The binder covered a surface of an SH2 domain-containing protein from Alphaproteobacteria where a helix, bearing hydrophobic side chains flanked by basic ones, lay beside a proline-containing loop.

Target sequence: MCTVDSALQDDCISLVQRRDAEGAYLIRIGTLQTVVTISLRRTWGSRTAFRQSHAIKTPRQPCPNWSCAPEAETPGDALRKAIIGLTMHYRKAVGEGHSPAEEWLVPGN

Starting binder, 90 residues: SYLDKLPTVKLFFDGGIYTIEVNLLGEIFRKEAKTKKEIIAVAEYAKDNAEKIAMLHEEKASKEDKKKIKELLEKAQKAIEEVKKALENQ

Computed backbone of the complex, before any changes:
Amino acid sequence: MCTVDSALQDDCISLVQRRDAEGAYLIRIGTLQTVVTISLRRTWGSRTAFRQSHAIKTPRQPCPNWSCAPEAETPGDALRKAIIGLTMHYRKAVGEGHSPAEEWLVPGN
Amino acid sequence: SYLDKLPTVKLFFDGGIYTIEVNLLGEIFRKEAKTKKEIIAVAEYAKDNAEKIAMLHEEKASKEDKKKIKELLEKAQKAIEEVKKALENQ
Repeated sequence: MCTVDSALQDDCISLVQRRDAEGAYLIRIGTLQTVVTISLRRTWGSRTAFRQSHAIKTPRQPCPNWSCAPEAETPGDALRKAIIGLTMHYRKAVGEGHSPAEEWLVPGN
Repeated sequence: SYLDKLPTVKLFFDGGIYTIEVNLLGEIFRKEAKTKKEIIAVAEYAKDNAEKIAMLHEEKASKEDKKKIKELLEKAQKAIEEVKKALENQ
């Protein structure tokens, strides 16, 4: 089980602000200056859904990283799922030699 | 154990619409496309999605289970790649 604390331990993010009571987490990805807000809420059936202010679309992707299932069993799992969906693509693009660009961050759905 | 279930990758063409469905670690990815070019791009994205699913499960898994998850991911990605190549060769 992933906690909120452990979900925020990704080396690829910088925590800008943590609002646990509101379920809001403001982060930066890599060297990008855009602040991404991840919002968690409880859904029916005791699961947690997430929403993101931005999705990522790097040069290696045919479309932004919209999640087919933006939810998980716990807040920590949901937060990690949102974060890894962003950081996985960022890391791959940088690893393939692309320079980070603010244009990679597009409006979330 | 859900780790005993093999991944499944299905491609359908029905009513002029392509559908790809990937079941990996109990998580289902399903997307439709109207053209062969589009569904080939979706298959490539499905490989990225499978990697994401495996990473999430590995983080919570024992060392032994991490090895099994990687094996299931490799099988899923190979199957997705085979579907993509079959579409490309039509």

The binder engaged this surface with its first helix. Its K52, M55 and L56 gathered around the target's I84 and M88, and its Y45 rested on P62 in the loop. Binder residues D48, E51 and E59 paired with the target's R60, K92 and R80, respectively. All structures and binding outcomes here were predicted, and none was measured.

## Variant 1

The first edits were E51F, L56H and E59L. The binder's E51 and E59 had formed salt bridges with target K92 and R80, while L56 lay against R80, K81 and I84. With these edits applied, predicted binding fell sharply. No reliable complex emerged, perhaps because charge pairing and hydrophobic contact were removed together.

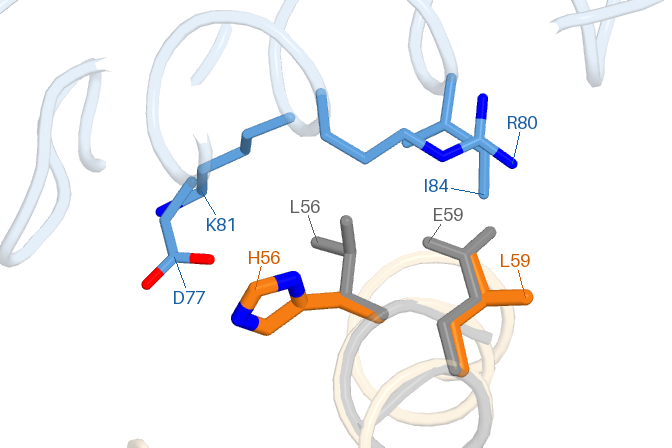
L56H and E59L overlaid on the earlier pose, with old side chains gray, new ones orange and target D77, R80, K81 and I84 blue. Dashes in these pictures mark polar contacts in a single prediction; the text goes by what most predictions agree on, which may be fewer bonds.

## Variant 2

K34P and H57A changed binder residues with no lasting target contact, and L56F changed the leucine beside target R80, K81 and I84. The variant was predicted to bind much worse. It could not be placed with confidence, so contacts did not reveal which edit was responsible.

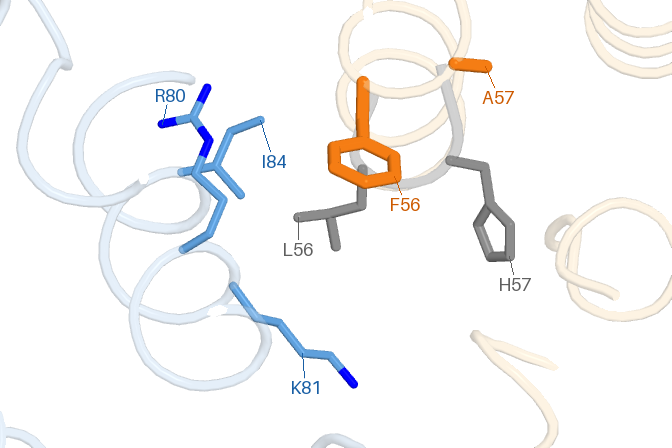
L56F and H57A overlaid on the earlier pose, near target R80, K81 and I84.

## Variant 3

F29I altered a strand residue off the interface, and K52E reversed the charge of a lysine lying on target I84 and M88. Predicted binding rose greatly, and both edits were carried forward.

The binder's E52 hydrogen-bonded to target N65 and H89 and fitted against G85 and M88. Binder Y45 gained hydrogen bonds to target Q61 and N65, and binder N49 also bonded to N65, although K60 left the target's M1. Glutamate probably suited this basic surface and helped organize a polar network, but its effect was not separated from that of F29I.

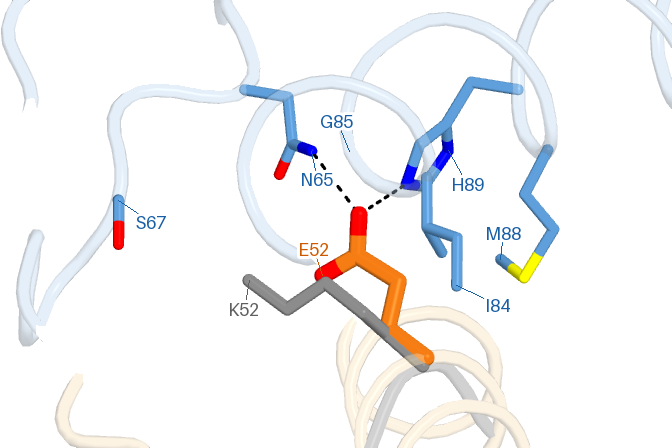
K52E among target N65, I84, G85, M88 and H89.

## Variant 4

R30W, Y45T and E59W came next. Binder R30 had grazed target C68, Y45 had spanned Q61, P62, C63, N65 and H89, and E59 had paired with R80. The combination was judged likely to be highly detrimental to binding, relative to the best design so far.

T45 reached only P62, and binder N49 lost its bond to N65. W59 touched target C2, A7 and R80 but could not form a salt bridge. The added bulk apparently did not replace the lost polar contacts.

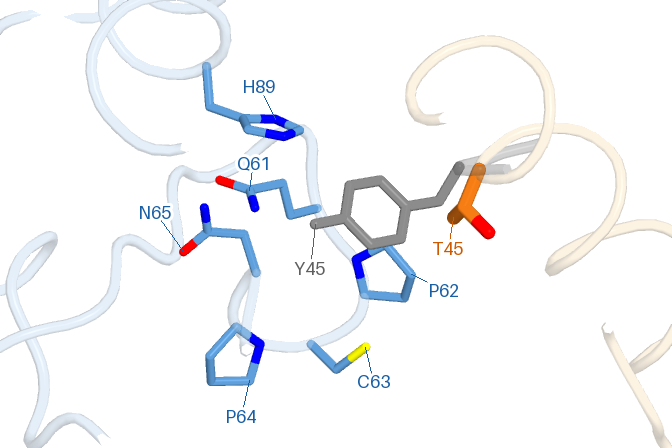
Y45T beside target Q61, P62, C63, N65 and H89.

## Variant 5

Y45T and N49S shortened binder side chains that had both hydrogen-bonded to target N65. Once they were in the sequence, expected affinity was far lower. T45 only brushed target P62 and C63, and S49 made no stable contact, suggesting that neither was long enough to hold the loop.

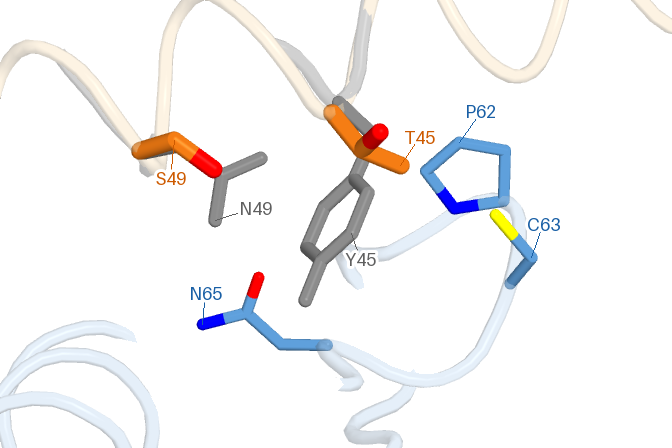
Y45T and N49S near target P62, C63 and N65, with the old binder overlaid on the new pose.

## Variant 6

This variant combined R30W, D48Q and E59W. Binder R30 had skimmed target C68, D48 had paired with R60 and touched K92, and E59 had paired with R80. When the edits were applied, modelled binding dropped steeply. The pose was uncertain, but removing acidic partners of the target's arginines was a plausible cause.

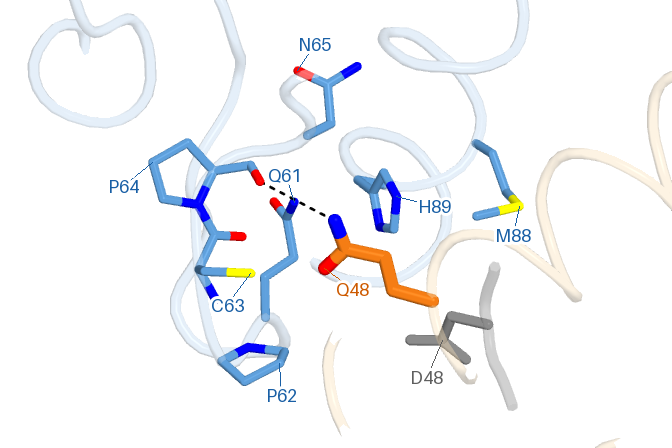
D48Q with target Q61, P62, N65, M88 and H89.

## Variant 7

Y45Q replaced the binder's ring on the target loop, and E59D shortened the partner of target R80. The variant was expected to bind worse. D59 kept the salt bridge, whereas Q45 made only glancing contact from target Q61 to N65. A flexible amide was probably a poor substitute for tyrosine's broad ring and hydroxyl.

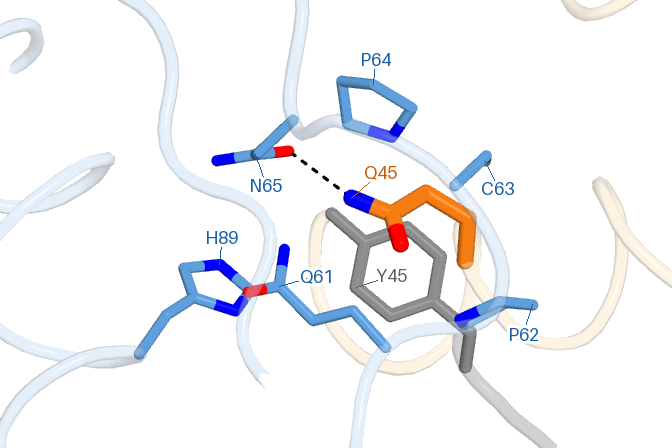
Y45Q beside target Q61, P62, C63, N65 and H89.

## Variant 8

The edits were N49S, E52L and E59Q. Binder N49 had bonded to target N65, E52 to N65 and H89, and E59 to R80. Computed binding went down a long way.

L52 lay against target I84, G85 and M88, and Q59 hydrogen-bonded to R80, but binder positions 45, 49 and 52 all lost their bonds to N65. Hydrophobic contact seemed unable to compensate for that network.

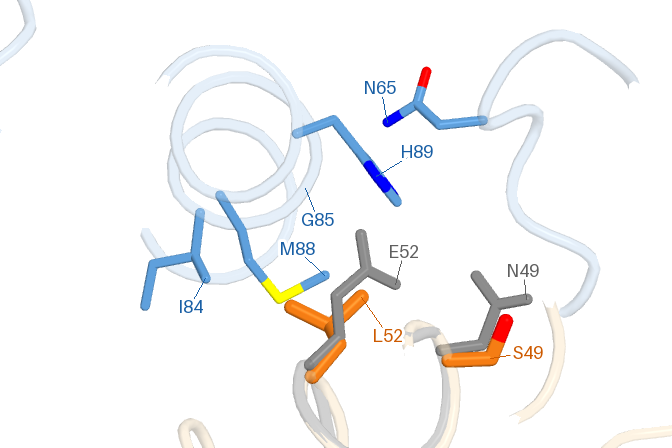
E52L and N49S with target N65, I84, G85, M88 and H89.

## Variant 9

S1N and K31N changed binder residues outside the interface, and V42I enlarged one that had just reached target P62. Together they were predicted to be detrimental to binding. I42 sat more firmly on P62, while binder Y45 lost its hydrogen bond to target Q61. The larger side chain may have nudged the loop, though the other edits could also have mattered.

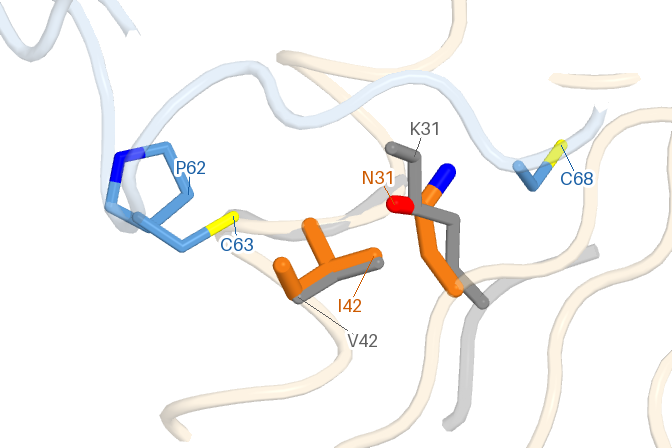
V42I and K31N with target P62, C63 and C68.

## Variant 10

Y45R replaced the tyrosine on the target loop, and K60E reversed a binder charge that had paired with target D77. With both in place, predicted affinity was much lower. No dependable pose was found. Loss of the ring and repulsion from D77 were both possible causes.

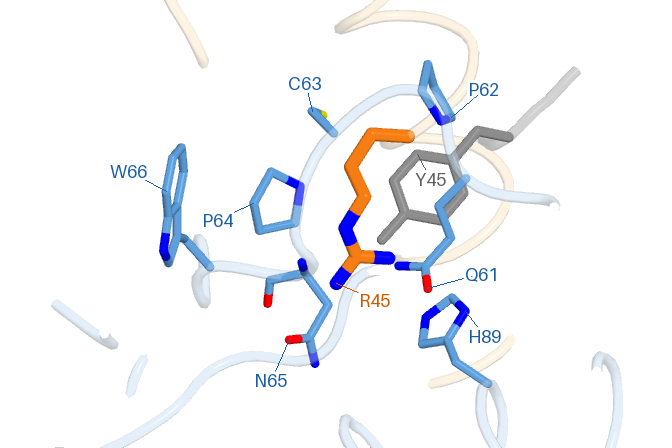
Y45R with target Q61, P62, N65, W66 and H89.

## Variant 11

V42L, M55I and L56F exchanged one set of hydrophobic side chains for another. Binder V42 had grazed target P62, M55 had covered I84 and M88, and L56 had met R80, K81 and I84. When these edits were applied, predicted binding went up, and all three joined F29I and K52E in the best design so far.

L42 lightly touched target P62 and C63, I55 kept the same partners, and F56 lay against D77, K81 and I84. The group may have fitted the surface more closely, though no single edit could be credited. L56F had also appeared in variant 2, so that loss probably depended on the accompanying edits or the earlier background.

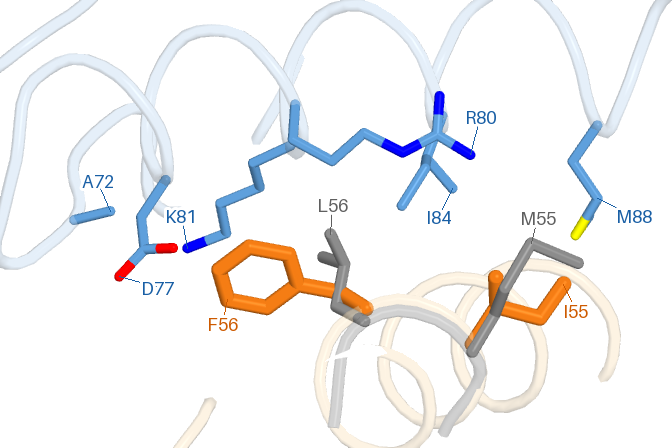
L56F and M55I with target D77, R80, K81, I84 and M88.

## Variant 12

S1N, I69V and E71K changed the binder's amino terminus and second helix, at positions without steady target contact. The variant was predicted to bind about as well and was not kept. The new residues also stayed off the target, which probably explained the result, although binder K60 gained some packing against target D77.

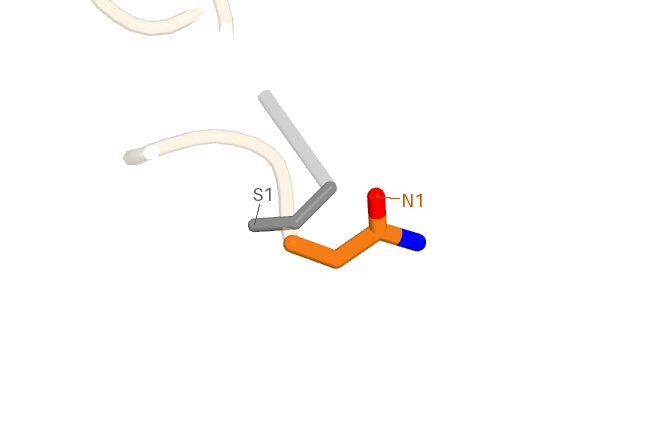
S1N, with no target residue near enough to be drawn.

## Variant 13

Y45S, E51N and E52P replaced the binder's tyrosine on the loop, its partner for target M88 and K92, and its link to target N65 and H89. Modelled binding fell heavily.

S45 touched only target C63, N51 only M88, and P52 met M88 and H89. Binder D48 and N49 lost their bonds to target R60 and N65. Besides removing polar contacts, the edits may have distorted the helix, since proline lacks a backbone hydrogen-bond donor.

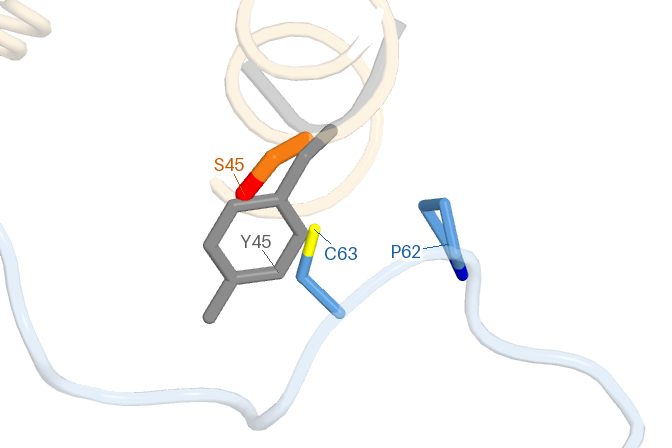
Y45S near target P62 and C63, with the old binder overlaid on the new pose.

## Variant 14

D48Y replaced the binder's partner for target R60, and F56Q replaced the ring against target D77, K81 and I84. The pair was expected to be strongly detrimental to binding.

Y48 bonded to the backbone of R60 and pressed on target Q61, P62 and H89, while Q56 bonded to the backbone of D77. Binder Y45 and N49, however, lost their hydrogen bonds to the loop. The new tyrosine may have crowded the existing one.

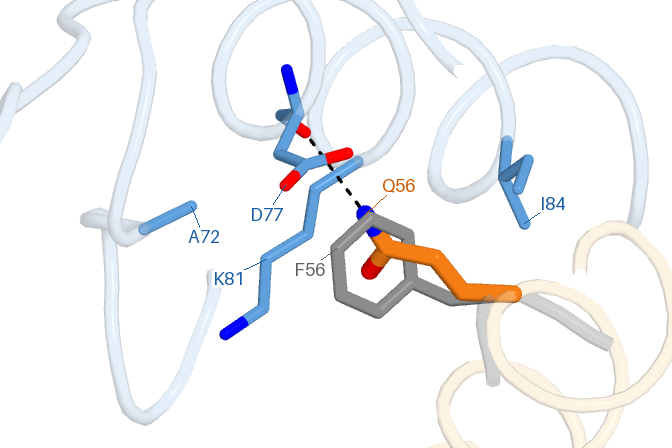
F56Q with target A72, D77, K81 and I84.

## Variant 15

Y45T and F56R removed the binder's rings from the target loop and from the patch at D77, K81 and I84. Once they were introduced, computed affinity was lower. T45 scarcely reached target P62 and C63. R56 still touched K81 and I84 but brought a positive charge close to K81, which lost its salt bridge with binder E27. Repulsion and a looser hold on the loop probably both contributed.

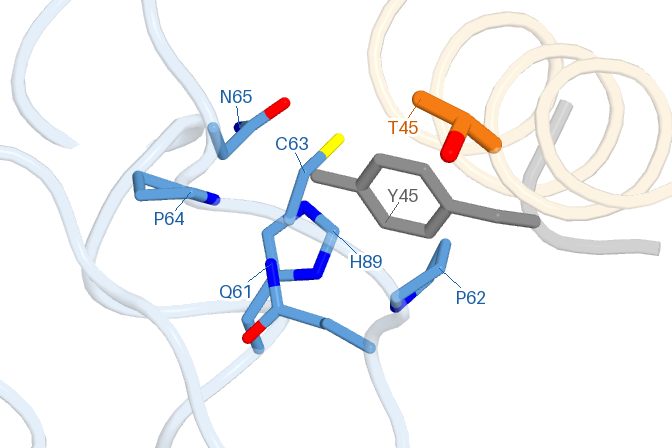
Y45T near target Q61, P62, C63, N65 and H89.

## Variant 16

I28T and A41K altered binder residues that had only brushed target C68 and P62, respectively. With these edits applied, predicted binding stayed flat, and neither was retained. The new contacts were just as faint, suggesting that these rim positions contributed little.

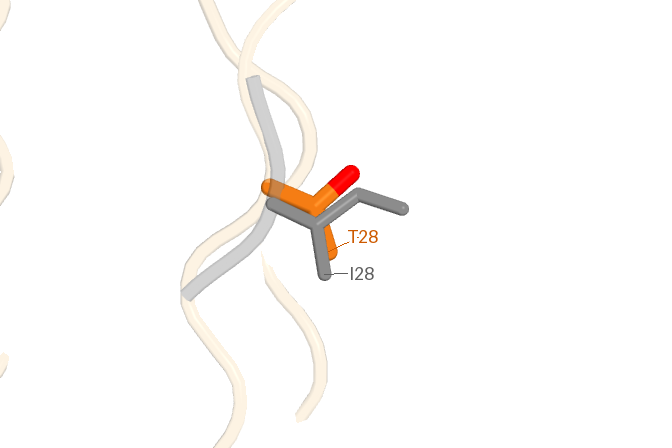
I28T, with no target residue close enough to appear.

## Variant 17

The edits were F56L, E59M and K60V. Binder F56 had rested on target D77, K81 and I84, while E59 and K60 had paired with R80 and D77. The variant was predicted to bind worse. L56 met target R80, K81 and I84, M59 touched R80, and V60 touched M1. These nonpolar contacts apparently offered less than the ring and salt bridges had.

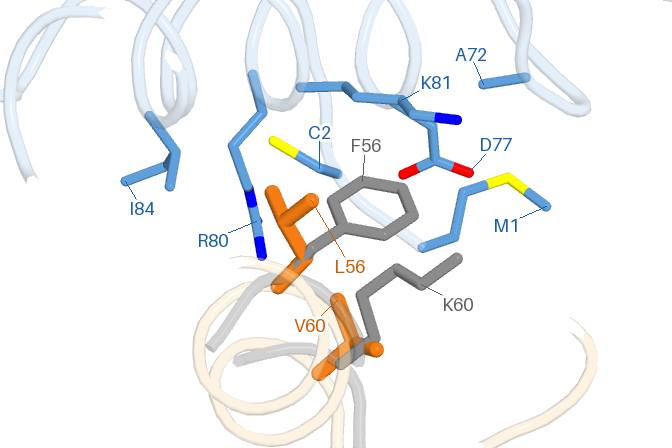
F56L and K60V with target M1, D77, R80, K81 and I84.

## Variant 18

Y45R replaced the binder's tyrosine on the loop, and F56Y added a hydroxyl to the ring beside target D77, K81 and I84. Predicted binding declined sharply.

Y56 kept the same neighbours. R45 hydrogen-bonded to the backbone of target P64, N65 and W66, but binder N49 and E52 lost their bonds to N65. As in variant 14, new bonds seemed to come at the expense of a more useful network.

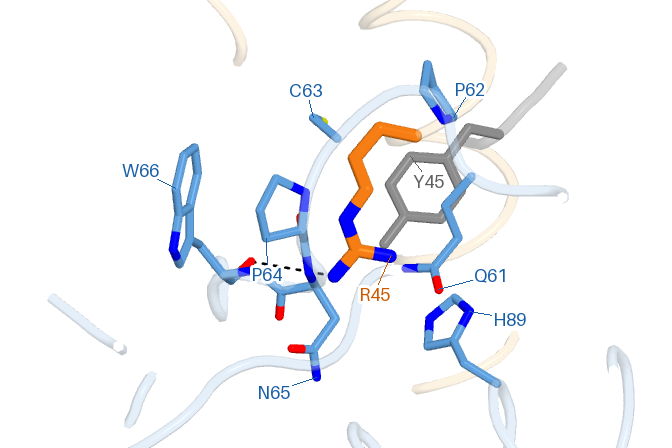
Y45R with target C63, P64, N65, W66 and H89.

## What this target wanted

The best design overall was variant 11, carrying F29I, V42L, K52E, M55I and L56F. It was predicted to bind far better than the start, with a confidently modelled interface.

Final sequence: SYLDKLPTVKLFFDGGIYTIEVNLLGEIIRKEAKTKKEIIALAEYAKDNAEEIAIFHEEKASKEDKKKIKELLEKAQKAIEEVKKALENQ

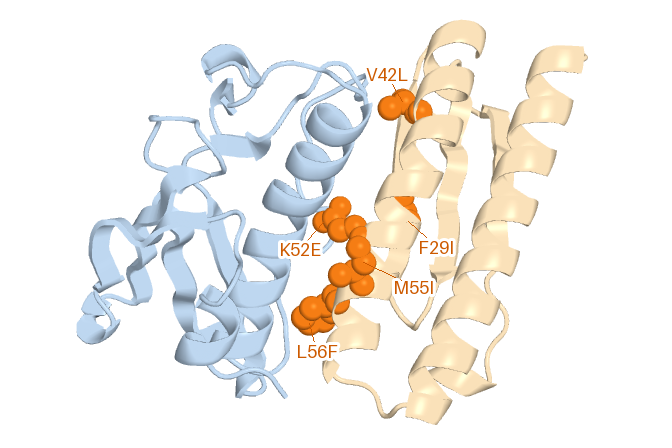
The final complex, with the target pale blue, the binder pale orange and side chains that differ from the start as orange spheres.

The predictions favored a polar network around target N65, supplied by tyrosine at binder position 45, asparagine at 49 and glutamate at 52. The tyrosine also covered the loop, and the glutamate bonded to target H89. Every variant that replaced one of these residues had weaker predicted binding, although each carried other edits too.

Along the target helix, the predictions favored hydrophobic side chains over I84 and M88, with isoleucine at binder position 55 and phenylalanine at 56 in the best combination tried. Around them they favored complementary charges: acids at binder positions 27, 48, 51 and 59 facing target K81, R60, K92 and R80, and lysine at 60 facing D77.

The changes to avoid, judging from these combined edits, were small or flexible replacements for binder Y45, bulk that disturbed its hydrogen bonds, proline within the binding helix, positive charge beside target K81, and nonpolar residues in place of salt bridges.